Mutating a minibinder against aspartate kinase

The target is aspartate kinase from Synergistales, possibly a single domain of it.

Target sequence: MSMMRIVWDGEVAKVAVLGVPDTPGIAAALFSALAGRGVAAEMIVQSVMRGQVNDIAFLVRKEYLGEAIEVCRRSVREMGAQGVAFDSEIGKITLEGAPVAEDPAIPARMFSVLAEGSVNIDMISSTDRNITCVVSSADSERAVRALEKAFG

Starting binder sequence: RVARALDLLRRLEAADDAGDRAAVDRLLDQLGAVRRQMTRAEKVEFFRQLREGDANAAAALGPDTSLDALYLAVSENSFILFPPPN

A model of the two together, with the target as the first chain:
Amino acid sequence: MSMMRIVWDGEVAKVAVLGVPDTPGIAAALFSALAGRGVAAEMIVQSVMRGQVNDIAFLVRKEYLGEAIEVCRRSVREMGAQGVAFDSEIGKITLEGAPVAEDPAIPARMFSVLAEGSVNIDMISSTDRNITCVVSSADSERAVRALEKAFG
Amino acid sequence: RVARALDLLRRLEAADDAGDRAAVDRLLDQLGAVRRQMTRAEKVEFFRQLREGDANAAAALGPDTSLDALYLAVSENSFILFPPPN
């Protein structure tokens, strides 16, 4: 019996603040502003440097995307960043209960299954028990079915 | 559908510039709906035209701003909203 489970969440949107100066306190200011408007951020990732700047990407609940855009665009002006990117046609696909520490081949298997299905992966987050990939909502049914077949 | 999606995005940016949150939310819904109905060919053309408009906006940030570098930082299906001009 499989102990792993495939979970889809299509009610998220991606937001990225582009070209953020590499100075202390930038992330604190941004996420404090989002929290002050009641916008929860998850899967927060800072990119590699692009010259003298970084990008900060995260997910928000889709219903809060407009508020997130407003906060982030104000922050862009205040910190001198380059812009705000967003994509509302995505979702999270999670392999729950994946014992990655005991079986380190599991992530490679998940990513191989998605690649074989021609599903591009936008963001990845992993714990010792869960692997989450952000993919296009257009690929959701194909990705879920392929993963359920491989892991279900 | 390409022209409509580009128009919705421009209106979204203007509504956000004006602080009209109800309009932003409405335009986000409309933009999502149009995007979900696009064929593959329409998506290709839509993002090609979007990138052309973005090149002008990126140049306004400075001659050294690279649109290619900005799009390496985001997925191919992302929209970029540049700082307002004022």
């Amino acid at each position: 019996m499989s102990m792993m489970r495939i979970v889809w969440d299509g009610e998220v949107a991606k937001v990225a603040v582009l070209g953020v100066p590499d100075t202390p306190g930038i992330a604190a200011a941004l996420f404090s502003a989002l929290a002050g408007r009641g916008v929860a951020a998850e899967m927060i990732v800072q990119s590699v440097m692009r010259g003298q700047v970084n990008d900060i990407a995260f997910l928000v609940r889709k219903e809060y995307l407009g508020e997130a855009i407003e906060v982030c665009r104000r922050s862009v002006r205040e910190m001198g960043a380059q812009g705000v990117a967003f994509d509302s046609e995505i979702g999270k696909i999670t392999l729950e209960g994946a014992p990655v520490a005991e079986d380190p081949a599991i992530p490679a298997r998940m990513f191989s299954v998605l690649a074989e299905g021609s599903v591009n992966i936008d963001m990845i987050s992993s714990t010792d028990r869960n692997i989450t990939c952000v993919v296009s909502s257009a690929d959701s049914e194909r990705a879920v079915r392929a993963l359920e077949k491989a892991f279900g | 559908r390409v022209a409509r999606a580009l128009d919705l995005l421009r209106r979204l940016e203007a509504a956000d510039d004006a602080g009209d949150r109800a309009a932003v939310d409405r335009l986000l819904d409309q933009l999502g709906a149009v995007r979900r109905q696009m064929t593959r060919a329409e998506k290709v053309e839509f993002f090609r035209q979007l990138r052309e408009g973005d090149a002008n906006a990126a140049a306004a940030l400075g001659p050294d701003t690279s649109l290619d570098a900005l799009y390496l930082a985001v997925s191919e299906n992302s929209f970029i909203l540049f700082p307002p001009p004022n």

All structures and binding outcomes here are a model's in silico predictions, not measurements.

1. Q: Does the binder mutation P83A leave the target bound more firmly than the starting design does? A: No, about as firmly, by prediction. In a binder loop, Pro83 rests against the target's Val76 and Gln82, whereas alanine leans on its Arg77. The exchange appears even, and the starting design remains the current lead.

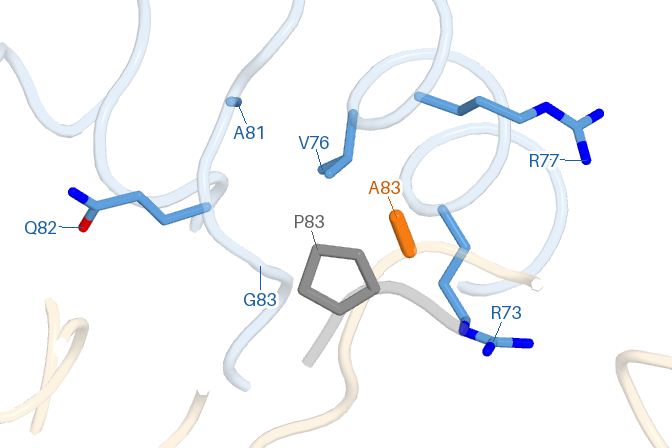
P83A, with the old side chain gray, the new one orange, and target residues including Val76, Arg77 and Gln82 blue. Here and below, any dashes link polar atoms that lie close in one sampled model; the text counts only contacts that most of the models share.

2. Q: Does A60Y improve complementarity with the target? A: Yes, predicted binding improves. Ala60, in the binder's fourth helix, makes no lasting contact. Tyrosine reaches the target's Leu18, Met49 and Gln82 and hydrogen bonds to its Asp55. A large ring with a polar tip probably suits this partly greasy, partly charged patch. This mutant becomes the current lead.

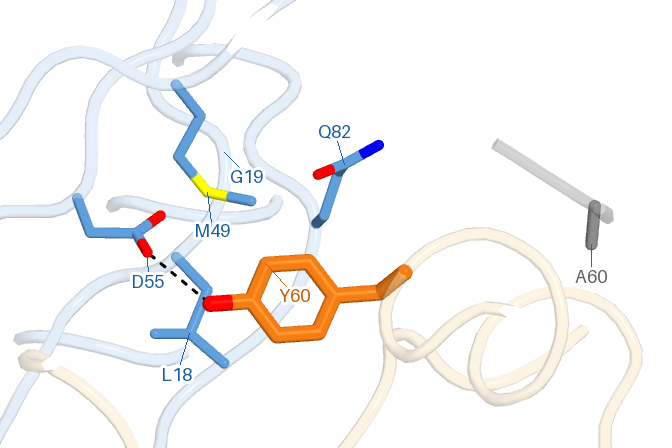
A60Y near target Leu18, Met49, Asp55 and Gln82, with the old binder laid onto the new pose.

3. Q: Is L72P an upgrade? A: Yes, a predicted upgrade. Leucine and proline at this binder loop position both make a backbone hydrogen bond to target Lys14, and binder Arg35 loses its links to target Asp87, Glu89 and Ser136. The contacts do not explain the gain, though having a proline in this stretch may steady the loop. L72P is carried forward.

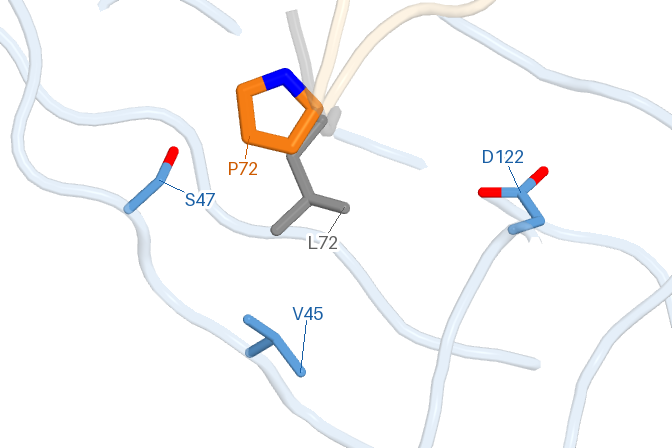
L72P near target Val45, Ser47 and Asp122.

4. Q: Is P72E an upgrade over the current lead for binding? A: No, it's a predicted downgrade. Glutamate loses the backbone hydrogen bond to target Lys14 and finds no steady replacement. A negative charge may be unwelcome in a loop that lies near the target's Asp55 and Asp122. The binder keeps Pro72.

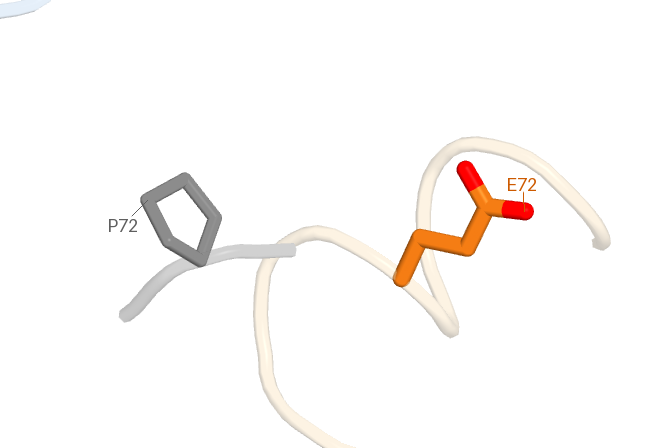
P72E, with the old binder laid onto the new pose and no target residue close enough to draw.

5. Q: Would R21A be a step backward for this binder? A: No, the prediction is more like standing still. Arg21, in the binder's second helix, touches target Gly66 and Glu67 and forms a salt bridge with Glu70, but also sits near the target's positive Arg37. Alanine removes attraction and repulsion together, so the effects may cancel. The current lead stays.

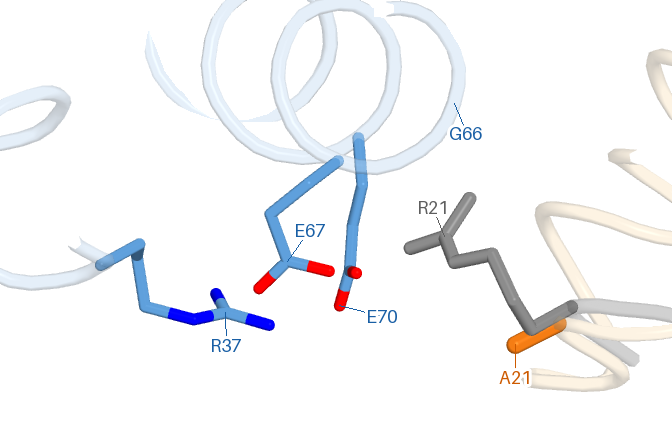
R21A near target Arg37, Gly66, Glu67 and Glu70.

6. Q: Does F79I leave the target held more firmly than the current lead does? A: No, far less firmly in the model. On the binder's strand, Phe79 pairs backbone to backbone with target Phe86 and also presses against it. Isoleucine keeps both interactions, yet the binder's first helix loses contacts from Leu9, Glu13 and Asp16 to target Phe86, Arg73 and Glu70, respectively. The flat ring probably supports the surrounding fit in a way that a smaller, branched side chain cannot. The binder keeps Phe79.

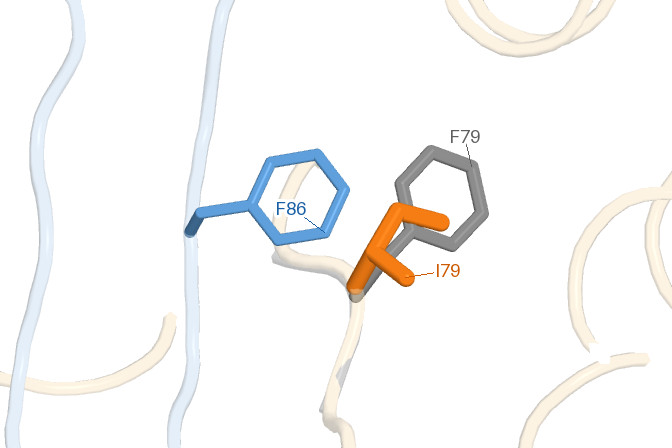
F79I beside target Phe86.

7. Q: Does S78L improve the fit at the interface? A: No, predicted binding worsens. Ser78, in the loop before the binder's strand, only grazes target Ala85 and Phe86, and leucine finds no stable contact. Meanwhile, binder Tyr60 loses its hydrogen bond to target Asp55, and binder Glu76 approaches the target's similarly charged Asp122. Leucine may disturb the loop while offering little in return. It is dropped.

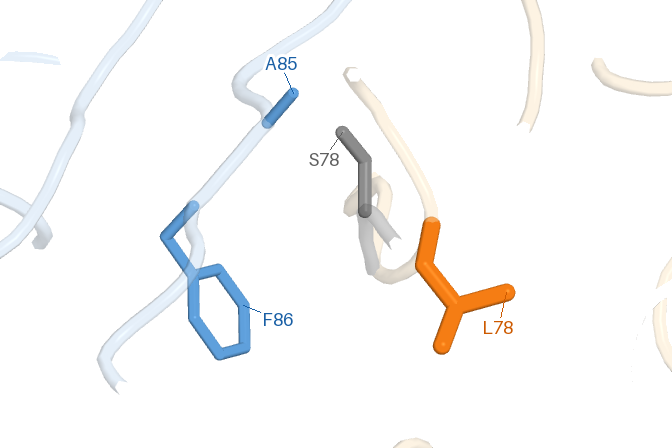
S78L near target Ala85 and Phe86.

8. Q: Is A73G an upgrade? A: No, more of a predicted sidegrade. Ala73 in the binder's loop sits against target Asp55, which glycine only brushes. The methyl group seems to contribute little, and the current lead is unchanged.

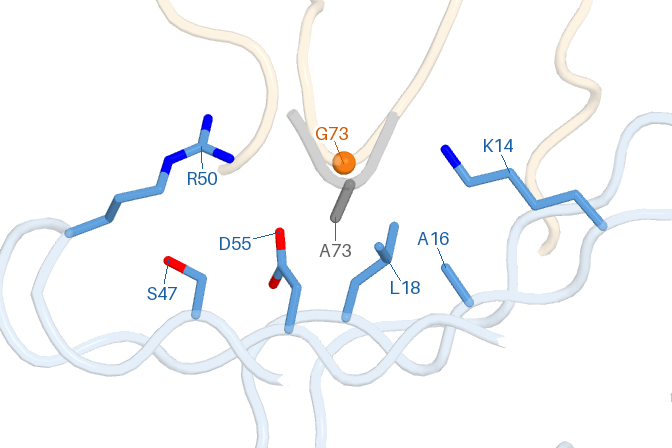
A73G near target Lys14, Leu18 and Asp55.

9. Q: Is R21Q an upgrade over the current lead? A: No, it's a sideways move in the model. Neutral glutamine skims target Gly66, Glu67 and Glu70, giving up both the salt bridge and the repulsion from target Arg37. As with alanine, this suggests that the binder's arginine brings little net benefit. The mutation is not kept.

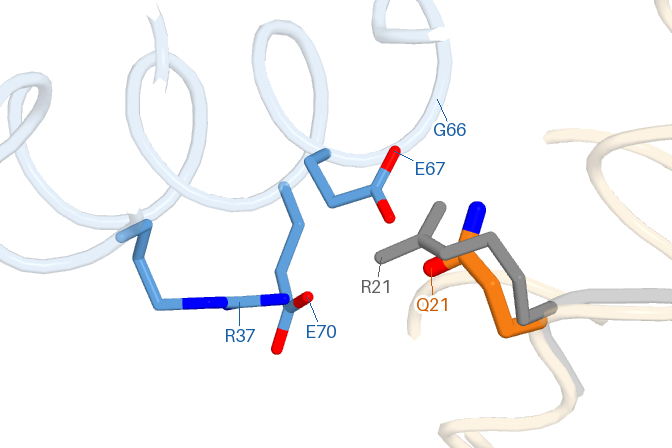
R21Q near target Arg37, Gly66, Glu67 and Glu70.

10. Q: Would S78M be a step backward? A: No, predicted binding stands still. Methionine settles against target Lys14, Ala85 and Phe86, where serine makes little contact, and binder Arg35 regains its polar links. A flexible, unbranched chain may fit where leucine does not, but the added contacts bring no clear gain. The binder keeps Ser78.

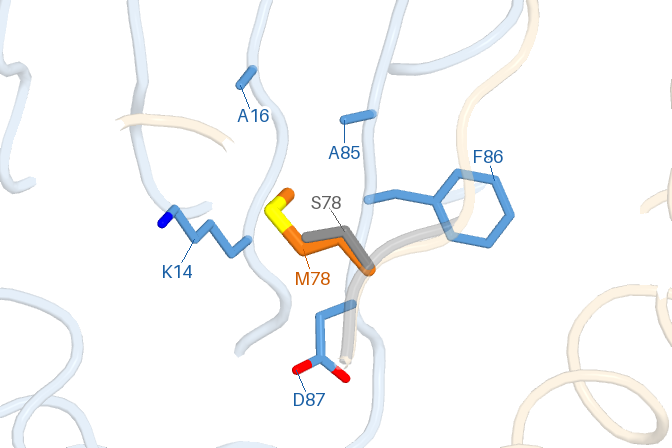
S78M near target Lys14, Ala85 and Phe86.

11. Q: I'm curious, does L9T give a firmer hold on the target than the current lead has? A: No, the predicted hold is about as firm. Leu9, in the binder's first helix, touches target Phe86, while the smaller, more polar threonine makes no steady contact. This part of the hydrophobic cluster appears dispensable. The current lead stays.

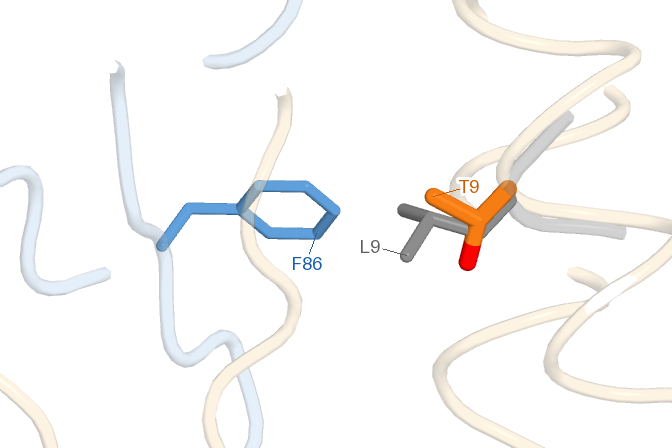
L9T near target Phe86.

12. Q: Does E13Q improve complementarity at the interface? A: No, predicted binding is essentially unchanged. Glu13, in the binder's first helix, forms a salt bridge with target Arg73, whereas glutamine simply lies against it. The binder's nearby Asp16 and Asp17 may supply enough negative charge. The mutation is set aside.

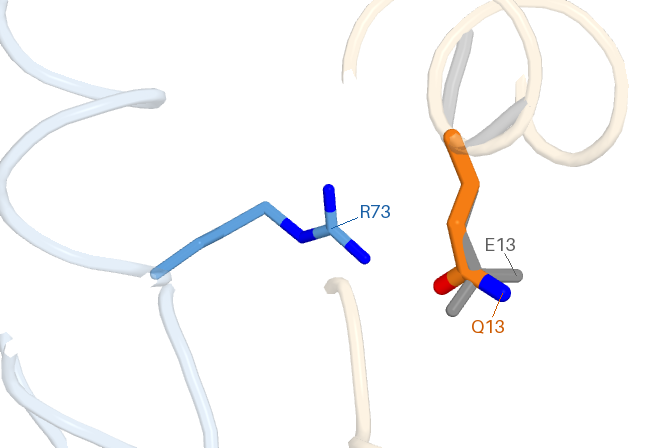
E13Q beside target Arg73.

13. Q: Is Y71P an upgrade? A: Yes, a computed upgrade. In the current lead, the loop residue Tyr71 makes only glancing contact with target Asn120. Proline nestles against target Met49 instead, and binder Ser75 gains a hydrogen bond to target Asp87. The compact, nonpolar ring plausibly suits methionine while holding the loop in a useful shape. Y71P joins A60Y and L72P in the current lead.

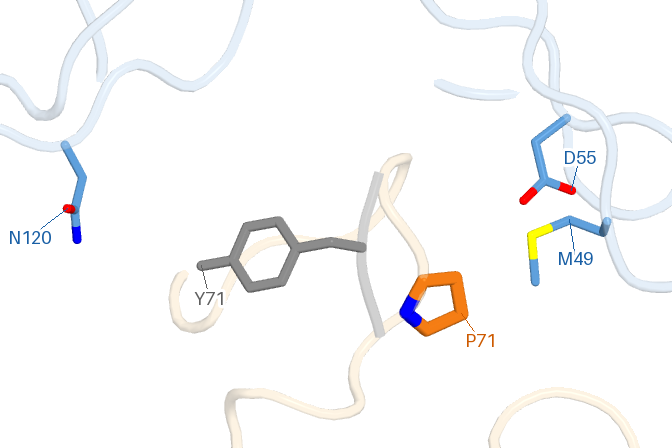
Y71P near target Met49, Asp55 and Asn120.

14. Q: Is P72R an upgrade over the current lead for binding? A: No, it's predicted to be a sideways move. Arginine preserves the backbone hydrogen bond to target Lys14 and adds no lasting contact. With binder Pro71 next door, the loop may no longer need a second proline. The current lead stays.

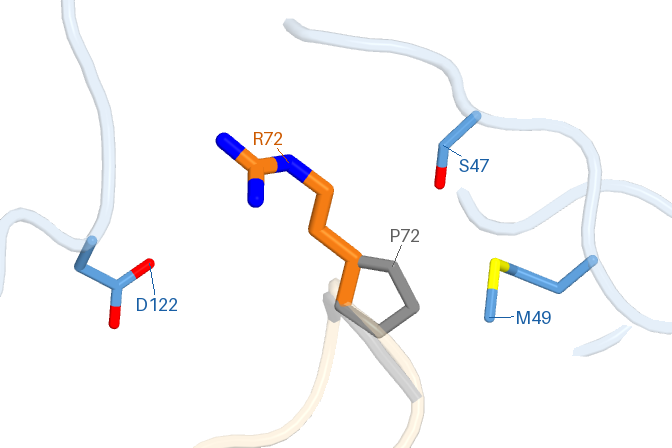
P72R near target Ser47, Met49 and Asp122.

15. Q: Would D7E be a step backward for this binder? A: No, in the model it is more like standing still. Neither aspartate nor the longer glutamate engages the target from this spot in the binder's first helix, and the charge is the same. The binder keeps Asp7.

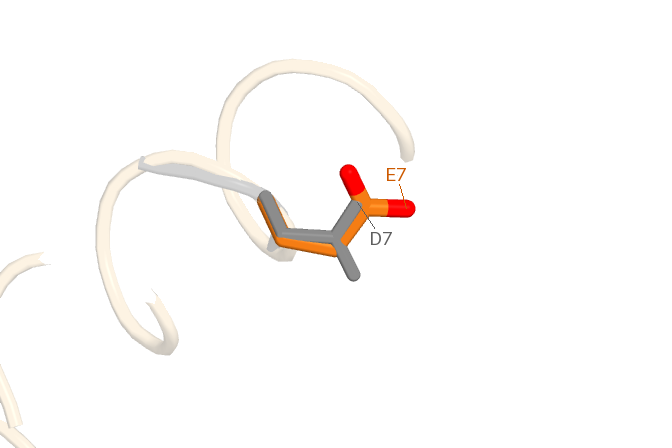
D7E, with no target residue close enough to draw.

16. Q: Does P72K leave the target bound more firmly than the current lead does? A: No, about as firmly, by prediction. Lysine also retains the backbone hydrogen bond to target Lys14. Its tolerance fits the idea that glutamate's drawback is its negative charge, although glutamate is tested only without binder Pro71. The mutation is not kept.

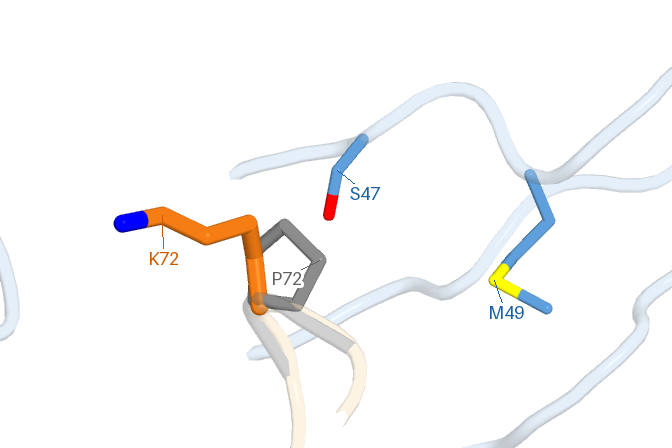
P72K near target Ser47 and Met49.

17. Q: Does P83L improve the fit with the target? A: No, computed binding is about the same. Like proline, leucine touches target Val76. It also reaches target Arg77 and trades packing against target Gln82 for a hydrogen bond between backbones. Since alanine does equally well, this loop position seems indifferent to these changes in size. The binder keeps Pro83.

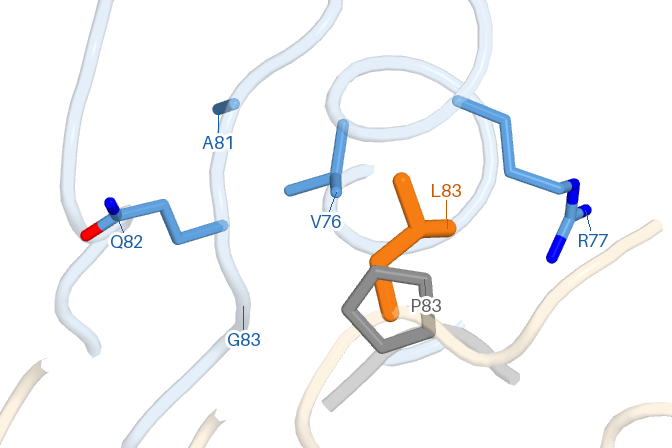
P83L near target Val76, Arg77 and Gln82.

18. Q: Is V74I an upgrade? A: No, a predicted sidegrade. From the binder's loop, valine and isoleucine both lie against target Leu18. The extra carbon finds no new partner, and binder Pro72 loses its hydrogen bond to target Lys14 at no evident cost. That bond alone is therefore unlikely to explain the P72E result. The current lead stays.

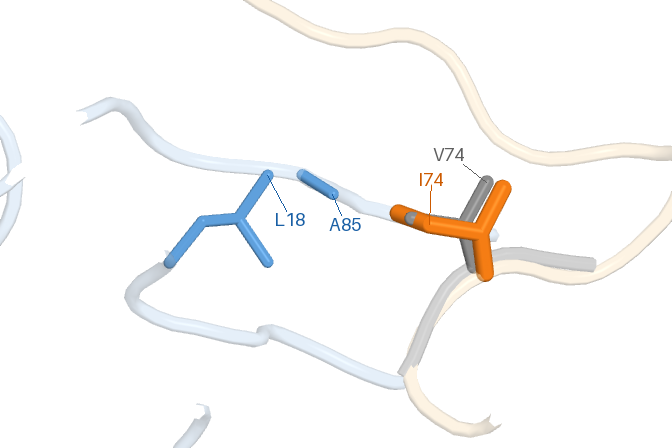
V74I near target Leu18 and Ala85.

The best design overall is mutant 13, which carries A60Y, Y71P and L72P. It is predicted to bind far better than the start, and its interface is modelled with confidence.

Final binder sequence: RVARALDLLRRLEAADDAGDRAAVDRLLDQLGAVRRQMTRAEKVEFFRQLREGDANAAAYLGPDTSLDALPPAVSENSFILFPPPN

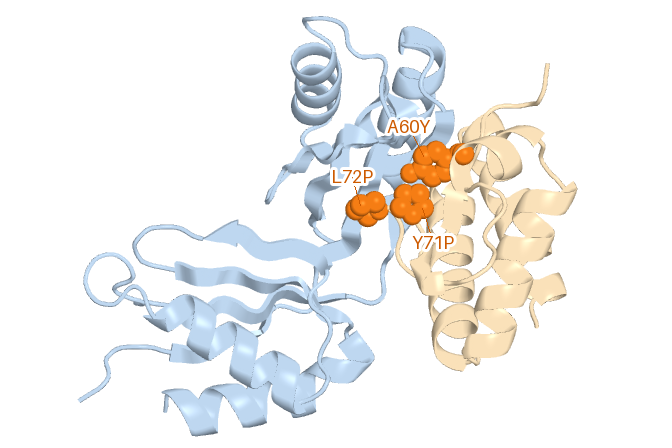
The final complex, with the target pale blue, the binder pale orange, and side chains that differ from the start as orange spheres.

What does this target want from a binder? The predictions favor a short strand in which binder Phe79 and Leu81 pair with the backbone of target Phe86 and Val84, while binder Leu12 and Leu28 help surround the target's Phe86. The aromatic ring at binder position 79 appears especially important. They also favor a large ring with a hydrogen bond donor at binder position 60, facing target Leu18 and Asp55, and a proline at 71 against target Met49. With that proline present, binder position 72 accepts proline, arginine or lysine.

Acidic residues on the binder's first helix meet target Arg73, though the charge at binder position 13 can be spared. Binder positions 7, 9, 21, 73, 74 and 83 tolerate the single mutations tried. The predictions argue against isoleucine at 79, glutamate at 72 and leucine at 78, and they do not reward added contacts for their own sake.